# Tuning a nanobody against an MmcQ/YjbR family protein

A lone histidine stood out at the binding site on this MmcQ/YjbR family DNA-binding protein. It shared a helix with an alanine and a leucine, beside a second helix rich in glutamates.

Target sequence: MKAGQAAVRKWEAVREFALGLPEAVEDHPWGPEDCVMKVNKKIFVFLGNTDGPQPPGLSVKLKDEALHGHALTAPGAEPTGYGLGRSGWVSVPLGEKGAPSLQVLCEWVEESYRTVALKRHVKELDARIEANG

Starting nanobody: QVQLQESGGGLVQAGGSLRLSCTTSGRLPRRAVVSWFRQAPGEEREFVGAILLSVDATYYADSVKGRFTISRDNAKNTFYLQMNSLKTEDTAVYYCAARSESGGSGEEYYKYWGQGTQVTVSS

The two are predicted to dock like this:
């Protein structure tokens, strides 16, 4: 699989994971080429798209300093622009060599969700995790 | 209630190595952070390094980066701090501590602390 195709498949897997979280919805607030995931009308993941000239990437909100610092070590990672980096957002390209595993990306997406979502949504997520053992 | 207990401290010559252990009384939650702190006499307690259980990743204070390594053995519920190239400035009581990822990262968010183990680095 070419590097670009592998990045797209990872992007698709992250998208599927994010949509599975309680009350998560996909939206395109800046047009069909811009994909975000929301809970309670708040964005918890920027996914962009796979059809544009840029390689796939994602942005997640990581307020925990340790998780935030870890995410910044990923190849090509940087604080998200437009001041969002000061609020804990990190942008991570998926097409770089050494890009994070799907498991790591999903952990970041879950943490972002937990940061943004209402307490009742997090409680539902915890209940699902406990039920699955 | 999770209990943490450090062991492995002692006297070591500068340039030497020492491995500390932190044993937990039970399995920590997937989203826990286990960190090492140290406190020299008359100083404030300082962060040394952490392991993020959710992503199995480590990070370190600049003063120890490249010399110290954190690892874990899940079967033994034990976390290790491998300290290499020790300096007299590393002399301190070393603590392991645990917190939740979602709470915050400041020292006040660590709800579980070990009793500490003394490390003394002689010249």
């Amino acid at each position: 699989m070419k590097a670009g195709q592998a990045a797209v498949r990872k992007w698709e897997a992250v998208r599927e994971f994010a949509l599975g979280l309680p009350e998560a919805v996909e939206d395109h607030p800046w047009g069909p080429e811009d994909c975000v995931m929301k809970v309670n009308k708040k964005i918890f993941v920027f996914l962009g798209n796979t059809d544009g000239p840029q390689p796939p990437g994602l942005s997640v909100k990581l307020k925990d300093e340790a998780l935030h610092g870890h995410a910044l070590t990923a190849p090509g990672a940087e604080p998200t622009g437009y001041g969002l980096g000061r609020s804990g957002w990190v942008s991570v390209p998926l097409g770089e060599k050494g890009a994070p595993s799907l498991q790591v990306l999903c952990e970041w997406v879950e943490e972002s969700y937990r940061t943004v979502a209402l307490k009742r949504h997090v409680k539902e997520l915890d209940a699902r995790i406990e039920a699955n053992g | 209630q999770v209990q943490l207990q450090e062991s492995g401290g002692g006297l070591v010559q500068a340039g030497g190595s020492l491995r500390l252990s932190c044993t937990t009384s039970g399995r920590l939650p997937r989203r826990a952070v286990v960190s090492w702190f140290r406190q020299a006499p008359g100083e404030e307690r300082e962060f040394v390094g952490a392991i993020l259980l959710s992503v199995d990743a480590t990070y370190y204070a600049d003063s120890v980066k490249g010399r110290f390594t954190i690892s874990r053995d899940n079967a033994k519920n034990t976390f290790y701090l491998q300290m290499n190239s020790l300096k007299t400035e590393d002399t301190a009581v070393y603590y392991c501590a645990a917190r939740s990822e979602s709470g915050g990262s400041g020292e006040e968010y660590y709800k579980y602390w070990g009793q500490g183990t003394q490390v003394t680095v002689s010249s």

Every structure and binding effect here came from computation, not experiment. Each variant was compared with the current lead, initially the starting nanobody. Residues are numbered sequentially along each chain, not by an antibody scheme.

## 1. R31S

The CDR1 swap R31S was predicted to weaken binding sharply. Arg31 had formed a salt bridge with the target's Glu111 and rested against its Arg114. Serine, short and neutral, probably could do neither, and the variant had no reliable docked position.

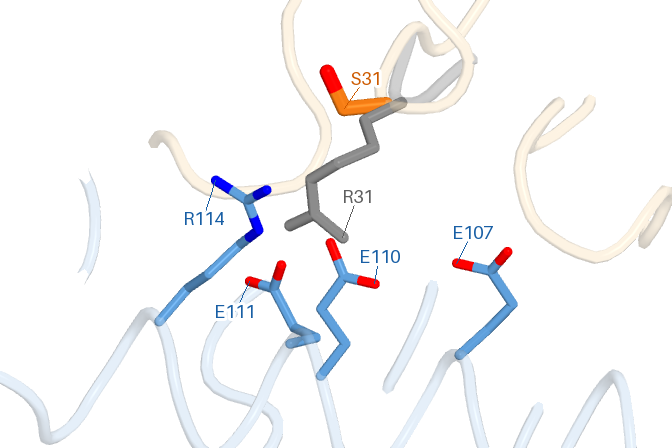
R31S overlaid on the earlier pose, with the old side chain gray, the new one orange, and target Glu107, Glu110, Glu111 and Arg114 blue. These views use one predicted model apiece and draw its polar contacts as dashes; the text follows the consensus of the predictions, so the two can differ.

## 2. G104Y

With G104Y in CDR3, computed binding went down. Gly104 had made no lasting target contact, yet tyrosine left the nanobody's placement uncertain. The loop may have needed glycine's small size or flexibility.

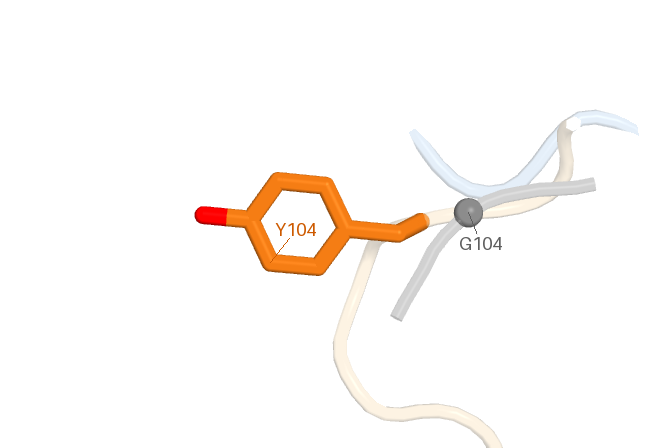
G104Y, with no target residue near enough to draw.

## 3. R30K and E101D

Pairing R30K in CDR1 with E101D in CDR3 left predicted binding about the same, and neither was kept. Lys30 lost arginine's salt bridges to target Glu107 and Glu110. Asp101 gave up contact with target Leu67, escaped the like charge of Glu111 and made a backbone hydrogen bond to Arg114. The nanobody shifted, breaking its Arg31 salt bridge but bringing its Phe47 against target Glu65 and Ala66, so gains may have offset losses.

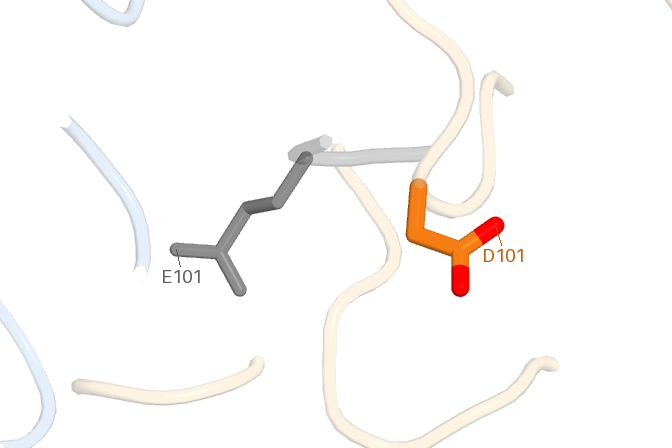
E101D, with the old binder overlaid on the new pose and no target residue in range.

## 4. G106T

G106T in CDR3 gave a far better predicted binder, which became the current lead. Neither residue touched the target consistently. However, the backbone of nearby Gly103 gained hydrogen bonds to target Asp64 and Glu65, and binder Glu101 no longer sat near target Glu111. Threonine, less flexible than glycine, perhaps steadied the loop in a useful shape.

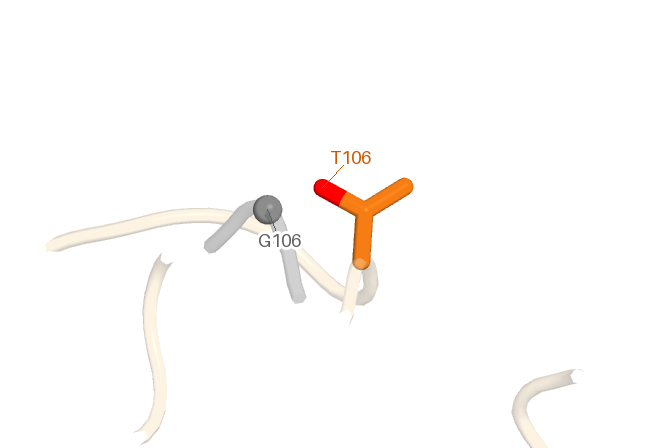
G106T, with no target residue close enough to show.

## 5. V55I

The modelled interface deteriorated with V55I in CDR2. Valine and isoleucine both nestled against target Leu67, His70, Val104 and Glu107, and binder Arg31 even added a salt bridge to target Glu110. The contacts did not explain the decline.

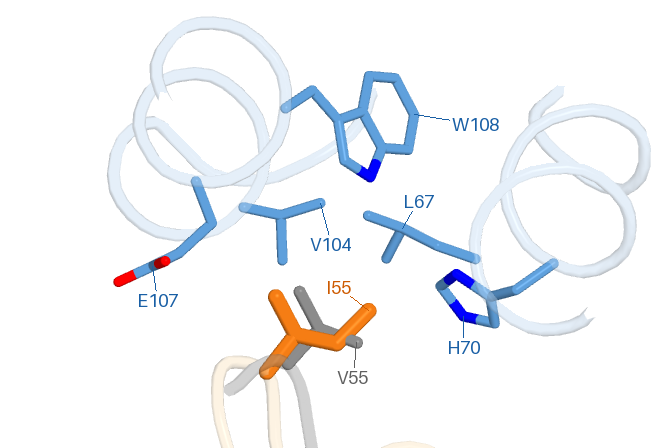
V55I among target Leu67, His70, Val104, Glu107 and Trp108.

## 6. S102H

S102H in CDR3 was predicted to diminish binding greatly. Ser102 had leaned on target Asp64 and hydrogen-bonded to Glu111. Histidine kept that bond but left Asp64 for Arg114, touching it and bonding to its backbone. Despite these additions, the ring may have fitted poorly where serine sat.

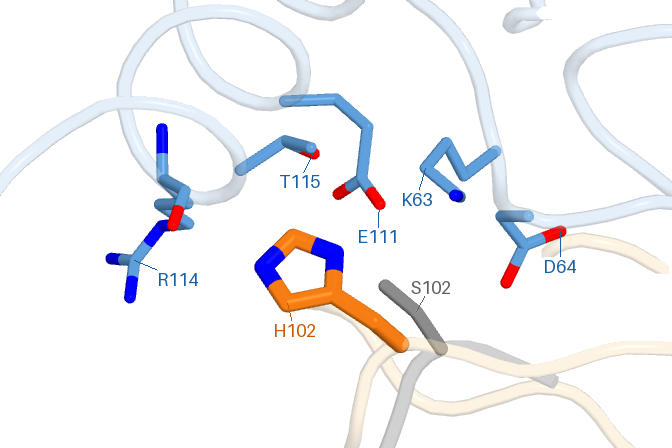
S102H beside target Asp64, Glu111 and Arg114.

## 7. R31Y and L52Y

Computed binding fell steeply when R31Y was combined with L52Y in CDR2. No dependable pose emerged. The swaps removed both the charge that paired with target Glu111 and the leucine that covered Ala66 and Leu67, so the blame could not be divided.

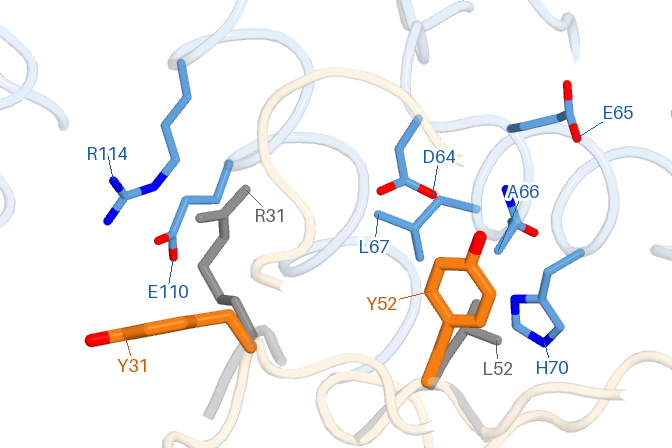
R31Y and L52Y overlaid on the earlier pose, near target Ala66, Leu67, His70, Glu110 and Arg114.

## 8. T58A and S105L

Together, T58A in CDR2 and S105L in CDR3 were predicted to strengthen binding, and both were carried forward. Leu105 lost serine's side-chain hydrogen bond to target Glu65, kept the backbone one, and settled against Glu65 and Ala66. Ala58 grazed target His70, whereas threonine had made no stable contact, and binder Tyr59 reached target Gly69. Burying more nonpolar surface plausibly helped, though this variant isolated neither swap.

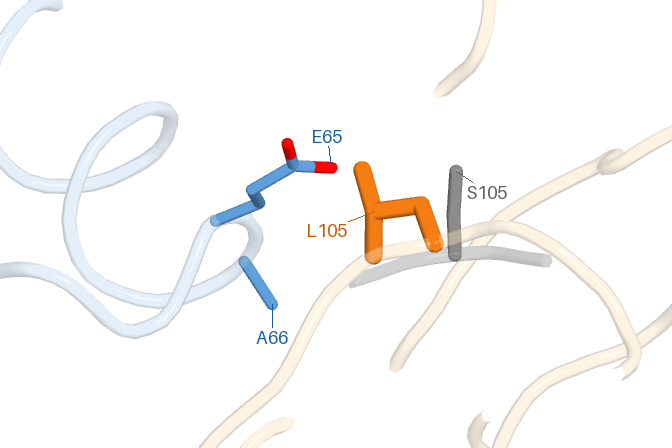
S105L next to target Glu65 and Ala66.

## 9. G104E

G104E made a poorer predicted binder. Glycine had only brushed target Glu65, while glutamate put a second negative charge beside it. Repulsion may have contributed, but neutral tyrosine had also fared badly, suggesting a preference for glycine itself.

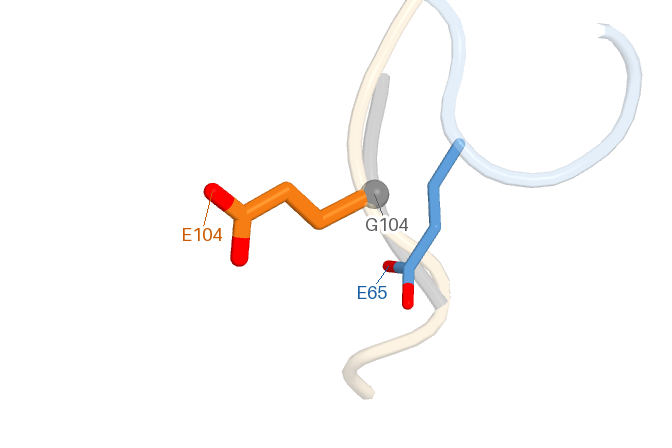
G104E beside target Glu65.

## 10. L52N and L105N

With L52N and L105N, the modelled interface deteriorated severely. Between them, the leucines had covered target Glu65, Ala66 and Leu67, and without them the nanobody could not be placed with confidence. Asparagine is close to leucine in size but polar, probably a poor match for this largely greasy patch.

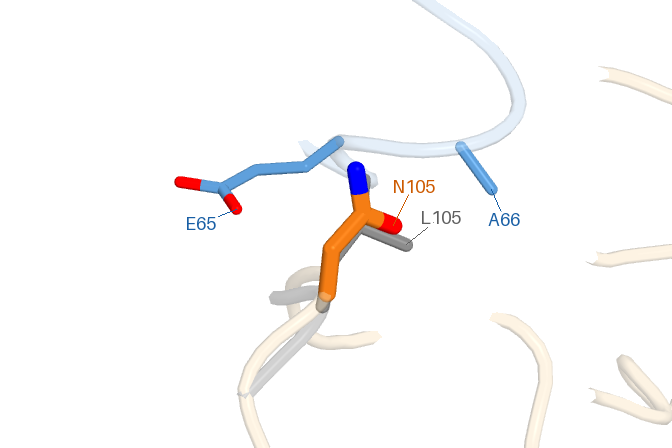
L105N overlaid on the earlier pose, by target Glu65 and Ala66.

## 11. V55I

Tried again on the current lead, V55I was predicted to boost binding and was kept. By now Val55 touched target Leu67, Val104 and Glu107 but no longer His70. Isoleucine, one carbon larger, restored that contact, and binder Leu52 also regained His70, although Leu105 lost its backbone bond to target Glu65. The contrast with variant 5 suggested that the extra carbon paid off only when there was a gap to fill.

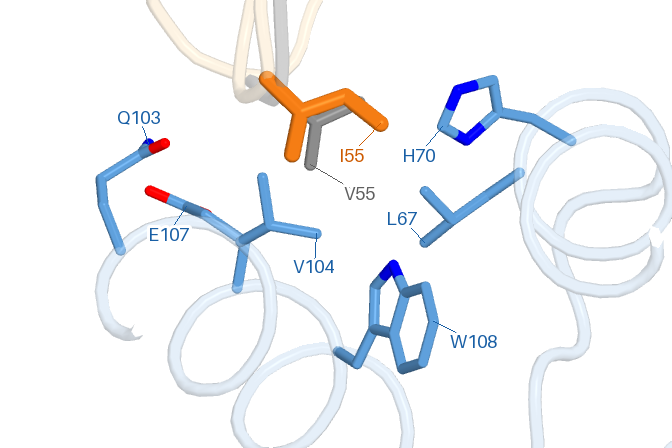
V55I surrounded by target Leu67, His70, Gln103, Val104, Glu107 and Trp108.

## 12. L105S

The reversal L105S sent computed binding far down. Serine recovered the backbone hydrogen bond to target Glu65 but gave up leucine's packing against Glu65 and Ala66. This single swap showed that leucine mattered in the model, probably because its nonpolar bulk was worth more than the bond.

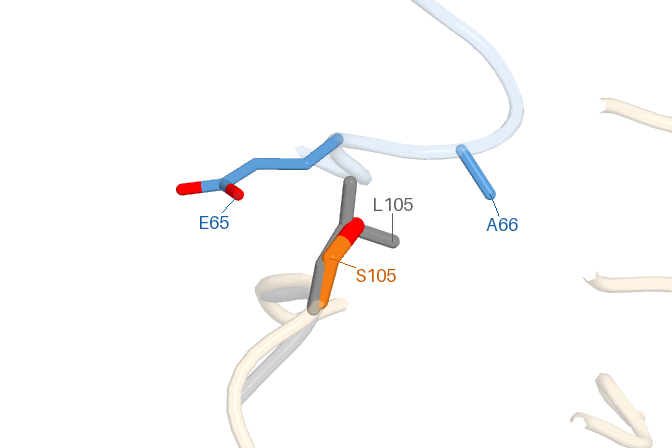
L105S alongside target Glu65 and Ala66.

## 13. S102Y

S102Y was predicted to weaken binding. Tyrosine lay against target Glu111 and hydrogen-bonded to both its side chain and backbone. But serine's contact with Asp64 disappeared, and binder Ser54 came away from target Glu107. As with histidine, a ring seemed to suit this position less well than a small side chain.

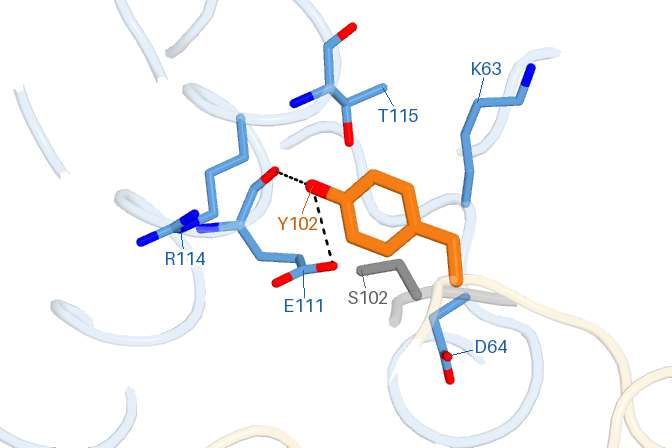
S102Y near target Asp64, Glu111 and Arg114.

## 14. R30S and L52R

Combining R30S with L52R produced a poorer predicted binder. Ser30 lost the salt bridges to target Glu107 and Glu110. Arg52 formed its own with Asp64, Glu107 and Glu111, but of leucine's three partners it kept only Leu67, dropping Ala66 and His70. The new charge pairs apparently could not repay the combined losses.

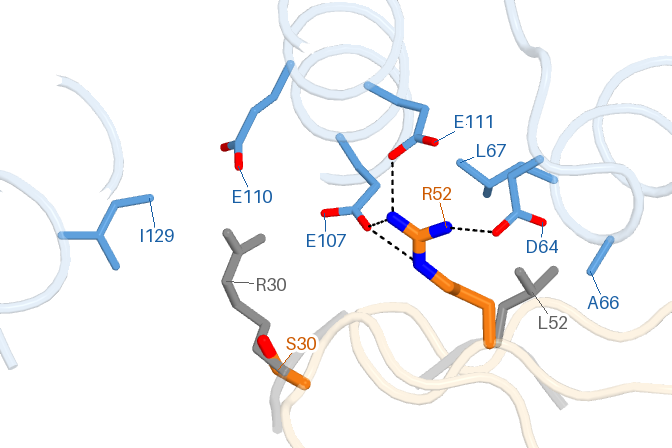
L52R and R30S with target Asp64, Ala66, Leu67, Glu107, Glu110 and Glu111.

## 15. A58L and L105N

Computed binding went down with A58L and L105N. Leu58 made a backbone hydrogen bond to target His70, which alanine had only skimmed. Asn105 stayed against target Glu65 and Ala66 and added hydrogen bonds to both. Meanwhile, binder Leu52 lost target His70 and binder Ile55 lost target Leu67. Looser CDR2 packing may have outweighed the new bonds, and either swap could have been responsible.

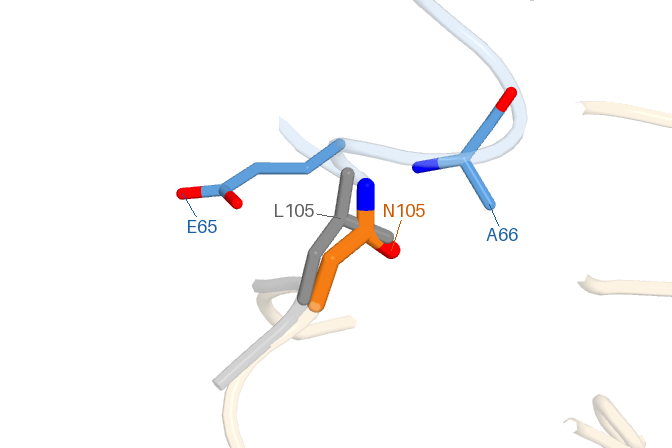
L105N with target Glu65 and Ala66.

## What this target wants

The best design was variant 11, a far better predicted binder than the start, carrying V55I, T58A, S105L and G106T.

Final sequence: QVQLQESGGGLVQAGGSLRLSCTTSGRLPRRAVVSWFRQAPGEEREFVGAILLSIDAAYYADSVKGRFTISRDNAKNTFYLQMNSLKTEDTAVYYCAARSESGGLTEEYYKYWGQGTQVTVSS

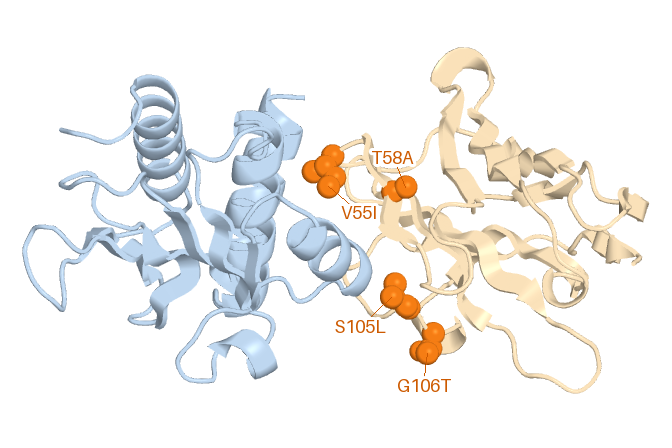
The final complex, with the target pale blue, the binder pale orange and the changed side chains as orange spheres.

The predictions favored aliphatic side chains over the target's Ala66, Leu67, His70 and Val104, supplied by binder Leu52, Ile55 and Leu105. Isoleucine's edge over valine depended on the rest of the design. For the target's Glu107, Glu110 and Glu111, they favored the CDR1 arginines, with firmer evidence for Arg31 than Arg30.

In CDR3, Arg99 paired with target Asp64, small Ser102 bonded to target Glu111, and the Gly103 backbone held target Asp64 and Glu65. Gly104 and Thr106 seemed to support the loop's shape.

The models argued against rings at binder position 102, bulky or acidic residues at 104, and replacing Arg31 or the interface leucines. Extra hydrogen bonds and salt bridges did not reliably raise predicted binding, especially when existing packing was lost.